A lone tyrosine is the only aromatic residue at this binding site on an ArsR family bacterial regulatory protein from Thiotrichales. It belongs to a mostly helical surface where leucines and isoleucines mix with polar and charged side chains. The starting design is a 68-residue minibinder that lays two helices against that surface.

Target sequence: MSSITNFLKVISDKNRLIILYVLNKNTLCVCDIQKLISLTQGALSIQLKNLVTTGLLESFKQGKWVFYKLDKNIPKYQLNILNELFKQVDKDEEVQQIISRLEISEICKI

Starting binder: SDDAEKEMRELLKGAMARIAKIIREELKKDDKNDKDDKKEIKKPLKNLKDLLKNYFRGFYRKIIKKGA

Computed backbone of the complex, before any changes:
Amino acid sequence: MSSITNFLKVISDKNRLIILYVLNKNTLCVCDIQKLISLTQGALSIQLKNLVTTGLLESFKQGKWVFYKLDKNIPKYQLNILNELFKQVDKDEEVQQIISRLEISEICKI
Amino acid sequence: SDDAEKEMRELLKGAMARIAKIIREELKKDDKNDKDDKKEIKKPLKNLKDLLKNYFRGFYRKIIKKGA
């Protein structure tokens, strides 16, 4: 399976696209990301690990918490595709309402 | 309105065309036979288009309600 095919499969999921969209603008821990996604914390952790393994996210520890952000080494063509997708997510008022209510936890602030 | 719907369809068409162009240019970098790669990207690319349609459809519904 080519890297292009795998990339397209990974981003063709509503939850994963929303996660990528939010992390394009924020560095967040699991608890804050979970506020935006209808997944259990366990299921969300699996999705985040998959996105790290795929090379789309990177993680780091600060204190006892794990934080996520977009990987700085994403191939340029993949970032260009993601930016086209993010323009469409920008237009979805339901997603924007959910994001507008995001309050970053004091525990997860860097 | 029909104008708002047409604009949304053109935005999706434009986005998919730009994505398709990016993919074609990346495939050209591999001098190997890319025939199998082109077949394997068809379904994921269609699934991506369908996902974007859901976002446009939601936005379009809200525009229609606000305009009424």
């Amino acid at each position: 399976m080519s890297s292009i095919t795998n990339f397209l499969k990974v981003i063709s999921d509503k939850n994963r696209l929303i996660i990528l969209y939010v992390l394009n603008k924020n560095t967040l821990c699991v608890c804050d990301i979970q506020k935006l996604i209808s997944l259990t914390q366990g299921a969300l952790s699996i999705q985040l690990k998959n996105l790290v393994t795929t090379g789309l996210l990177e993680s780091f520890k600060q204190g006892k918490w794990v934080f996520y952000k977009l990987d700085k080494n994403i191939p340029k063509y993949q970032l260009n595709i993601l930016n086209e997708l993010f323009k469409q997510v920008d237009k979805d008022e339901e997603v924007q309402q959910i994001i507008s209510r995001l309050e970053i936890s004091e525990i997860c602030k860097i | 309105s029909d104008d708002a719907e047409k604009e949304m369809r053109e935005l999706l068409k434009g986005a998919m065309a730009r994505i398709a162009k990016i993919i074609r240019e990346e495939l050209k970098k591999d001098d190997k036979n890319d025939k199998d790669d082109k077949k394997e990207i068809k379904k994921p690319l269609k699934n991506l288009k369908d996902l974007l349609k859901n976002y446009f459809r939601g936005f379009y519904r809200k525009i229609i309600k606000k305009g009424a």

All structures and binding effects here are computed, not measured. Each binder mutant is built on and compared with the baseline, the best design so far.

## Mutant 1: Along helix 1

The binder's Ala15 touches target Gln88, its Arg18 forms a salt bridge with target Glu84, and its Ile23 meets target Leu8. What do Ala15Lys, Arg18Ser and Ile23Ser do?

Result: The mutant ranks far lower, and no reliable bound structure emerges. Lost charge pairing, lost hydrophobic contact or crowding by the lysine could each contribute.

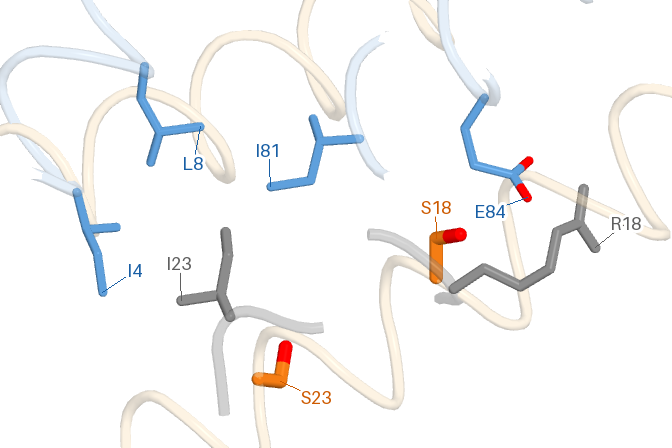
Ile23Ser and Arg18Ser overlaid on the baseline pose near target Ile4, Leu8, Ile81 and Glu84, with old side chains gray, new ones orange and target residues blue. In every panel, a dashed line is a polar contact in that particular model; a bond that most other predictions lack is treated as absent in the text.

## Mutant 2: Aromatic rings

Binder Ala15 and Ile23 face target Gln88 and Leu8, while binder Leu51 lies against target Ser12, Asp13 and Lys14. How do Ala15Phe, Ile23Phe and Leu51Tyr fare?

Result: They are predicted to be severely damaging. The binder cannot be placed with confidence, perhaps because at least one ring is too bulky for its space.

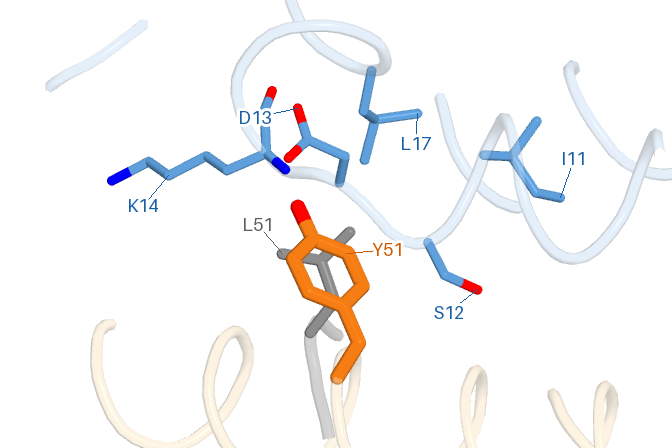
Leu51Tyr beside target Ile11, Ser12, Asp13, Lys14 and Leu17.

## Mutant 3: Along helix 2

The binder's Leu48 contacts target Ile11, Ser12 and Leu85, its Tyr55 meets target Lys14 and Asp92, and its Phe56 touches target Gln88. What follows from Leu48Ile, Tyr55Met and Phe56Thr?

Result: This mutant ranks higher and becomes the baseline. Met55 keeps the tyrosine's partners and adds target Ile18 and Val89, Thr56 adds target Lys91, and Ile48 gives up target Leu85. Binder Lys62 also gains a salt bridge to target Glu93. Flexible methionine may reach hydrophobic surface that tyrosine misses, though no mutation can be credited alone.

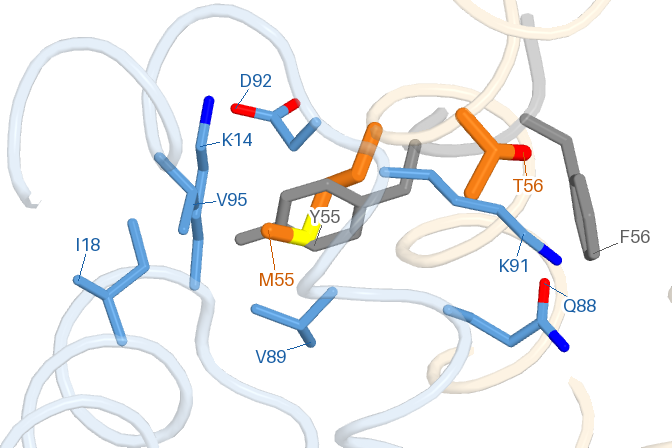
Tyr55Met and Phe56Thr with target Lys14, Ile18, Gln88, Val89, Lys91 and Asp92.

## Mutant 4: Close chemical relatives

Binder Ile23 touches target Leu8, binder Leu51 now meets target Ser12 and Lys14, and binder Tyr60 rests on target Lys91. Do Ile23Val, Leu51Ile and Tyr60Phe matter?

Result: They are predicted to be tolerated, without displacing the baseline. Val23 adds target Ile4 and Ile51 adds target Asp13, but Phe60 leaves target Lys91. The gains and losses may cancel.

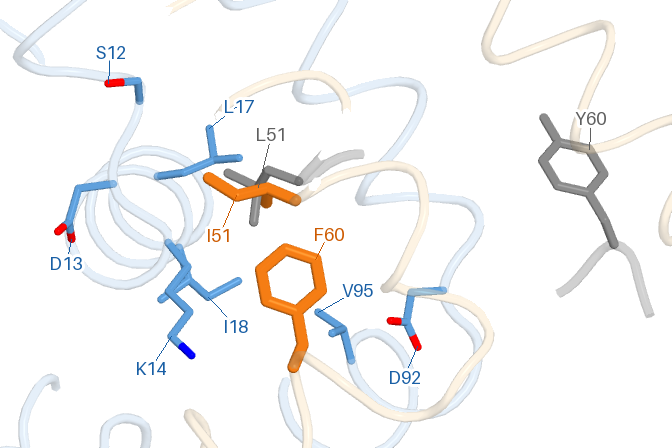
Leu51Ile and Tyr60Phe near target Ser12, Asp13, Lys14 and Asp92.

## Mutant 5: Two acids and a leucine

The binder's Leu12 contacts target Gln88, its Glu26 lies against target Ile4 and Tyr77, and its Asp37 hydrogen-bonds to target Ser2. What about Leu12Phe, Glu26Asp and Asp37Asn?

Result: The set is predicted to impair binding greatly. Phe12 has no stable partner, the shorter Asp26 loses target Ile4, and Asn37 only grazes target Ser2 and Thr5. Binder Arg18 also sits near target Lys87, so repulsion may compound these losses.

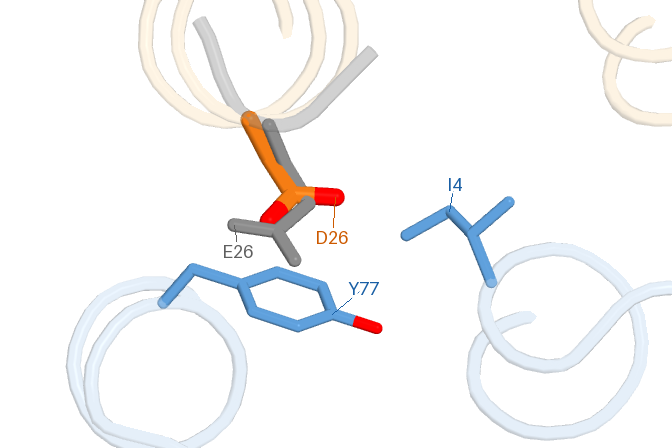
Glu26Asp beside target Ile4 and Tyr77.

## Mutant 6: Different side-chain tips

Binder Glu26 touches target Ile4 and Tyr77, binder Phe59 meets target Lys91, and binder Lys62 pairs with target Glu93. How do Glu26Gln, Phe59Tyr and Lys62Arg compare?

Result: The mutant ranks about level, and the baseline stays. Each position keeps its partners, salt bridge included, suggesting that these tips can vary when reach is preserved.

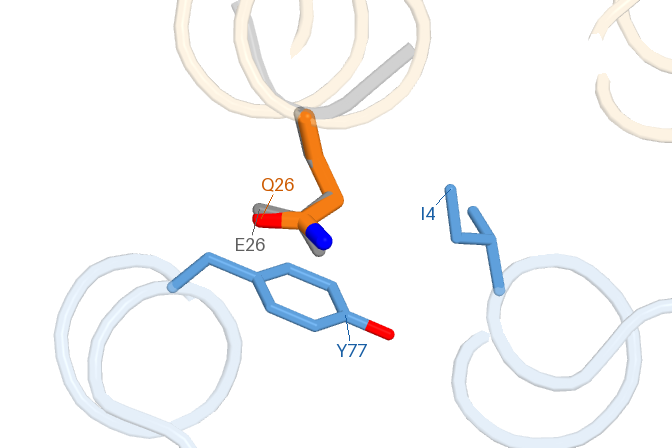
Glu26Gln beside target Ile4 and Tyr77.

## Mutant 7: Redistributing polarity

The binder's Glu40 brushes the target's N-terminus, its Ile48 sits on target Ile11 and Ser12, and its Tyr60 contacts target Lys91. What happens with Glu40Ile, Ile48Thr and Tyr60Asp?

Result: This combination ranks far lower. Ile40 gains contact with target Met1 and Thr5, but Thr48 scarcely reaches the target and Asp60 finds no lasting partner. Lost packing at binder positions 48 and 60 probably outweighs the gain.

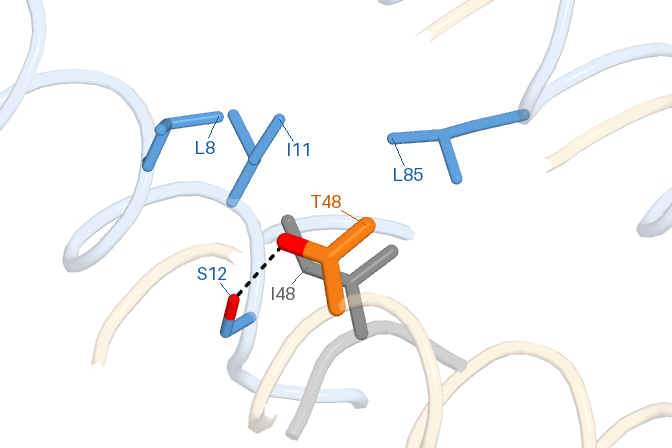
Ile48Thr among target Leu8, Ile11, Ser12 and Leu85.

## Mutant 8: Two isoleucines and an aspartate

Binder Ile19 nestles against target Ile81, Glu84 and Leu85, binder Asp37 bonds to target Ser2, and binder Ile41 touches target Leu8. Where do Ile19Glu, Asp37Glu and Ile41Ser lead?

Result: They are predicted to be highly damaging, leaving no dependable model of the complex. Glu19 would put a negative charge beside hydrophobic residues and another acid, a plausible cause, although the other mutations may share the blame.

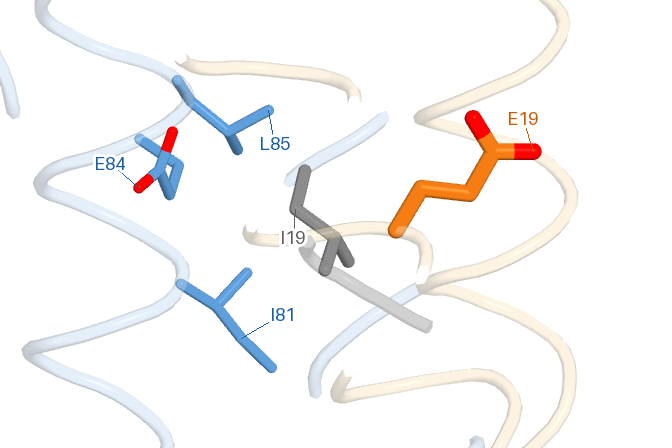
Ile19Glu overlaid on the baseline pose near target Ile81, Glu84 and Leu85.

## Mutant 9: Rings out and in

The binder's Pro44 touches target Leu8 and Lys9, its Met55 spans target Lys14, Ile18, Val89 and Asp92, and its Phe59 meets target Lys91. What do Pro44Ala, Met55Phe and Phe59Tyr change?

Result: The ranking hardly moves, so the baseline stands. Ala44 loses target Lys9, Phe55 trades target Lys14 for Leu17 and Val95, and Tyr59 keeps its partner. There is apparently room for a ring at binder position 55.

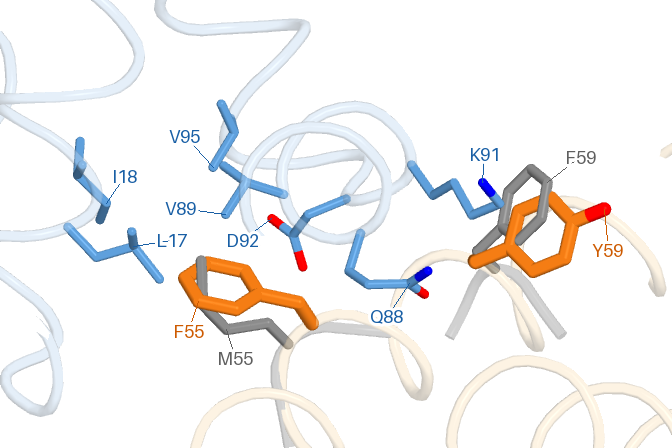
Met55Phe and Phe59Tyr with target Leu17, Ile18, Val89, Lys91, Asp92 and Val95.

## Mutant 10: Late in helix 2

Beyond binder Met55 and its patch around target Ile18 and Val89, binder Gly58 skims target Glu93 and binder Phe59 contacts target Lys91. How do Met55Ile, Gly58Pro and Phe59Tyr perform?

Result: The trio is predicted to be tolerated but is not kept. Ile55 retains only target Val89 and Asp92, Pro58 has no persistent contact, and Tyr59 stays on target Lys91. The contacts do not explain why thinner packing and a helix-straining proline cost so little.

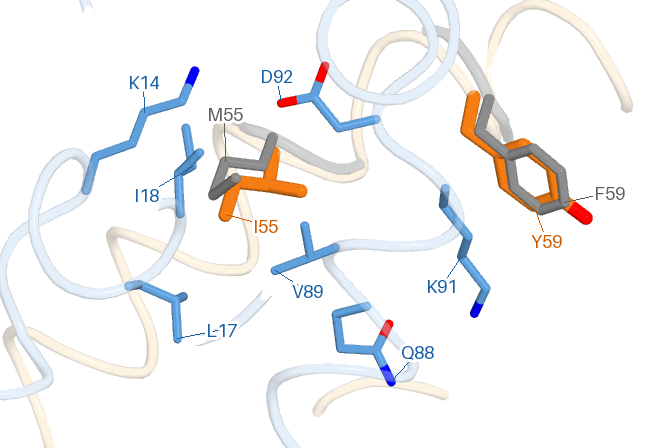
Met55Ile and Phe59Tyr near target Lys14, Ile18, Val89, Lys91 and Asp92.

## Mutant 11: Moving a positive charge

Binder Arg18 pairs with target Glu84, binder Leu52 rests on target Leu85 and Gln88, and binder Gly58 lies just within reach of target Glu93. What comes of Arg18Val, Leu52Lys and Gly58Val?

Result: The mutant ranks far below the baseline, and its placement is uncertain. Burying lysine against target Leu85 is a likely penalty, possibly alongside the loss of the salt bridge.

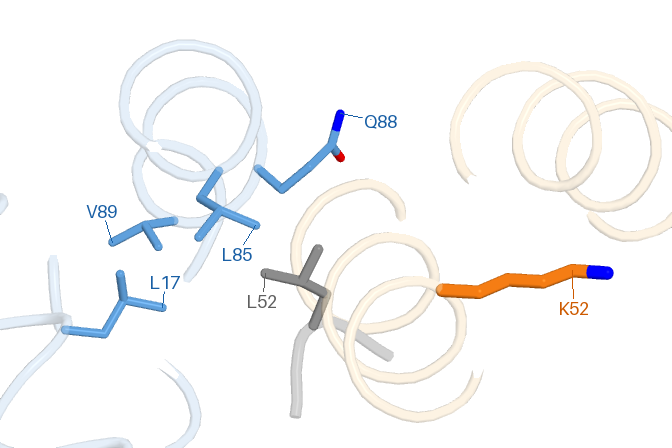
Leu52Lys overlaid on the baseline pose among target Leu17, Leu85, Gln88 and Val89.

## Mutant 12: Around the connecting loop

The binder's Glu26 meets target Ile4 and Tyr77, its loop residue Lys32 has no regular partner, and its Pro44 touches target Leu8 and Lys9. What is the effect of Glu26Gln, Lys32Val and Pro44Leu?

Result: Together they are predicted to improve binding, and all enter the baseline. Gln26 and Leu44 keep the old contacts, Val32 reaches target Ser2, and binder Asp37 gains hydrogen bonds to target Thr5 and the Ser2 backbone. The binder may settle better against the target's N-terminus, perhaps helped by removing proline from helix 2.

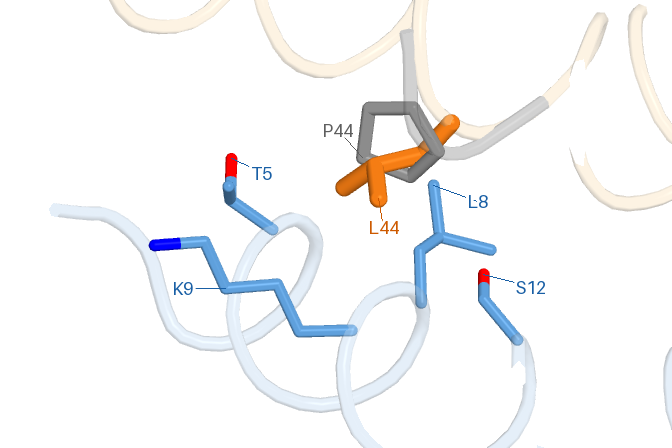
Pro44Leu beside target Thr5, Leu8, Lys9 and Ser12.

## Mutant 13: The middle of helix 2

Binder Leu44 covers target Leu8 and Lys9, binder Ile48 meets target Ile11 and Ser12, and binder Leu51 now touches target Asp13 and Lys14. How do Leu44Asp, Ile48Met and Leu51Ser fare?

Result: This mutant ranks lower. Asp44 and Ser51 hydrogen-bond to the target backbone at Lys9 and Ser12, respectively, and Met48 adds target Leu85. The new bonds may not repay the cost of stripping water from polar groups.

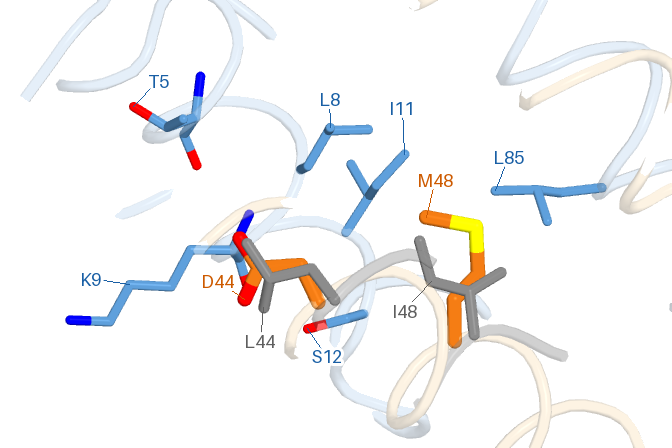
Leu44Asp and Ile48Met with target Leu8, Lys9, Ile11, Ser12 and Leu85.

## Mutant 14: Length and branching

The binder's Arg18 pairs with target Glu84, its Ile19 contacts target Ile81, Glu84 and Leu85, and its Leu44 meets target Leu8 and Lys9. Do Arg18Asn, Ile19Val and Leu44Ile shift the balance?

Result: They are predicted to be roughly neutral, leaving the baseline in place. Asn18 hydrogen-bonds to target Glu84, so the salt bridge seems replaceable. Ile44 keeps the same partners, and binder Ile48 picks up target Leu85 as Val19 lets it go.

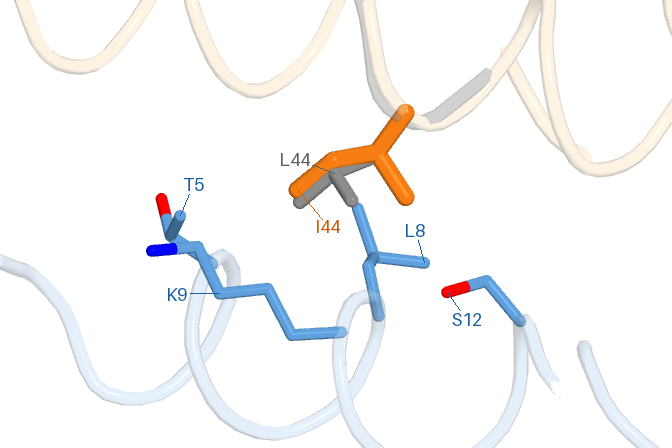
Leu44Ile beside target Thr5, Leu8, Lys9 and Ser12.

## Mutant 15: More hydrophobic bulk

Binder Ile19 sits on target Ile81, Glu84 and Leu85, binder Glu40 on target Thr5 and Lys9, and binder Ile41 on target Thr5 and Leu8. What do Ile19Phe, Glu40Ile and Ile41Phe bring?

Result: They are predicted to impair binding sharply. Phe19 loses target Ile81, Phe41 loses target Thr5, and Ile40 makes only glancing contact. Binder Asp37 also loses its hydrogen bonds, suggesting that the rings disturb the wider fit.

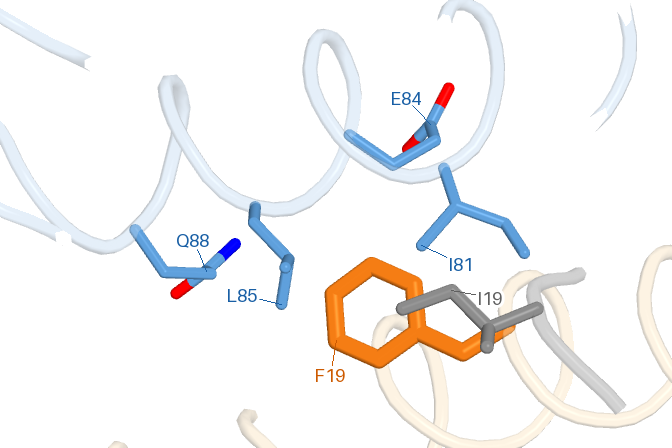
Ile19Phe near target Ile81, Glu84, Leu85 and Gln88.

## Mutant 16: The periphery

Binder Leu11 only grazes target Gln88, while binder Lys49 in helix 2 and Ala68 at the tail make no sustained target contact. What happens with Leu11Val, Lys49Ala and Ala68Gln?

Result: The set is predicted to be advantageous and becomes the baseline. Val11 lightly touches target Gln88 and Lys91, and the other two remain off the interface. Binder Asp37 and Tyr60 gain hydrogen bonds to target Ser2 and Lys91, respectively. The effect may be indirect, since contacts at the mutated sites do not explain it.

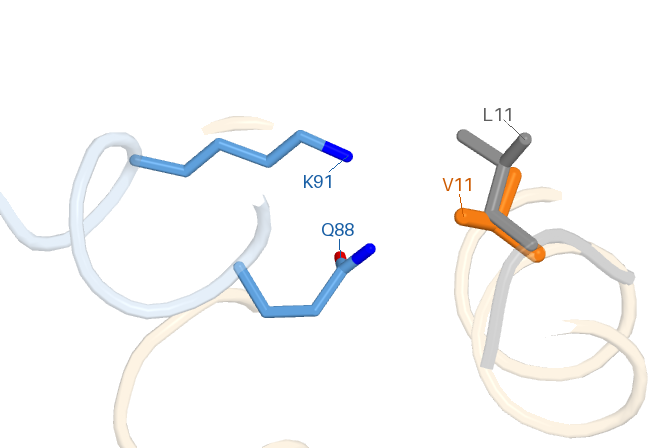
Leu11Val near target Gln88 and Lys91.

## What this target wants

Mutant 16 is the best design overall, ranking far higher than the start with a confidently predicted interface. It carries Leu11Val, Glu26Gln, Lys32Val, Pro44Leu, Leu48Ile, Lys49Ala, Tyr55Met, Phe56Thr and Ala68Gln.

Final binder: SDDAEKEMREVLKGAMARIAKIIREQLKKDDVNDKDDKKEIKKLLKNIADLLKNMTRGFYRKIIKKGQ

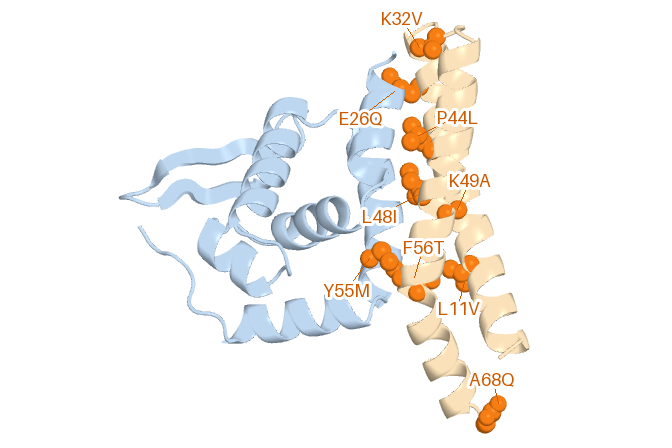
The final complex, with the target pale blue, the binder pale orange and side chains that differ from the start as orange spheres.

The predictions favor an aliphatic core at binder positions 19, 23, 41, 44, 48 and 52, covering target Leu8, Ile11, Ile81 and Leu85. Binder position 55 suits a hydrophobic residue near target Val89, with methionine, phenylalanine and isoleucine all accommodated.

Around that core, they favor binder Asp37 bonding to target Ser2 and Thr5, and glutamine or glutamate at binder position 26 spanning target Ile4 and Tyr77. The higher-ranking designs also offer target Glu84 a polar partner at position 18, target Lys91 aromatic neighbors at 59 and 60, and target Glu93 a positive charge at 62.

Because the mutations come in groups, the warnings are inferences. The predictions favor avoiding charge at binder positions 19 and 52, aromatic rings at 19, 23 and 41, and small polar residues in the core, even where they add hydrogen bonds.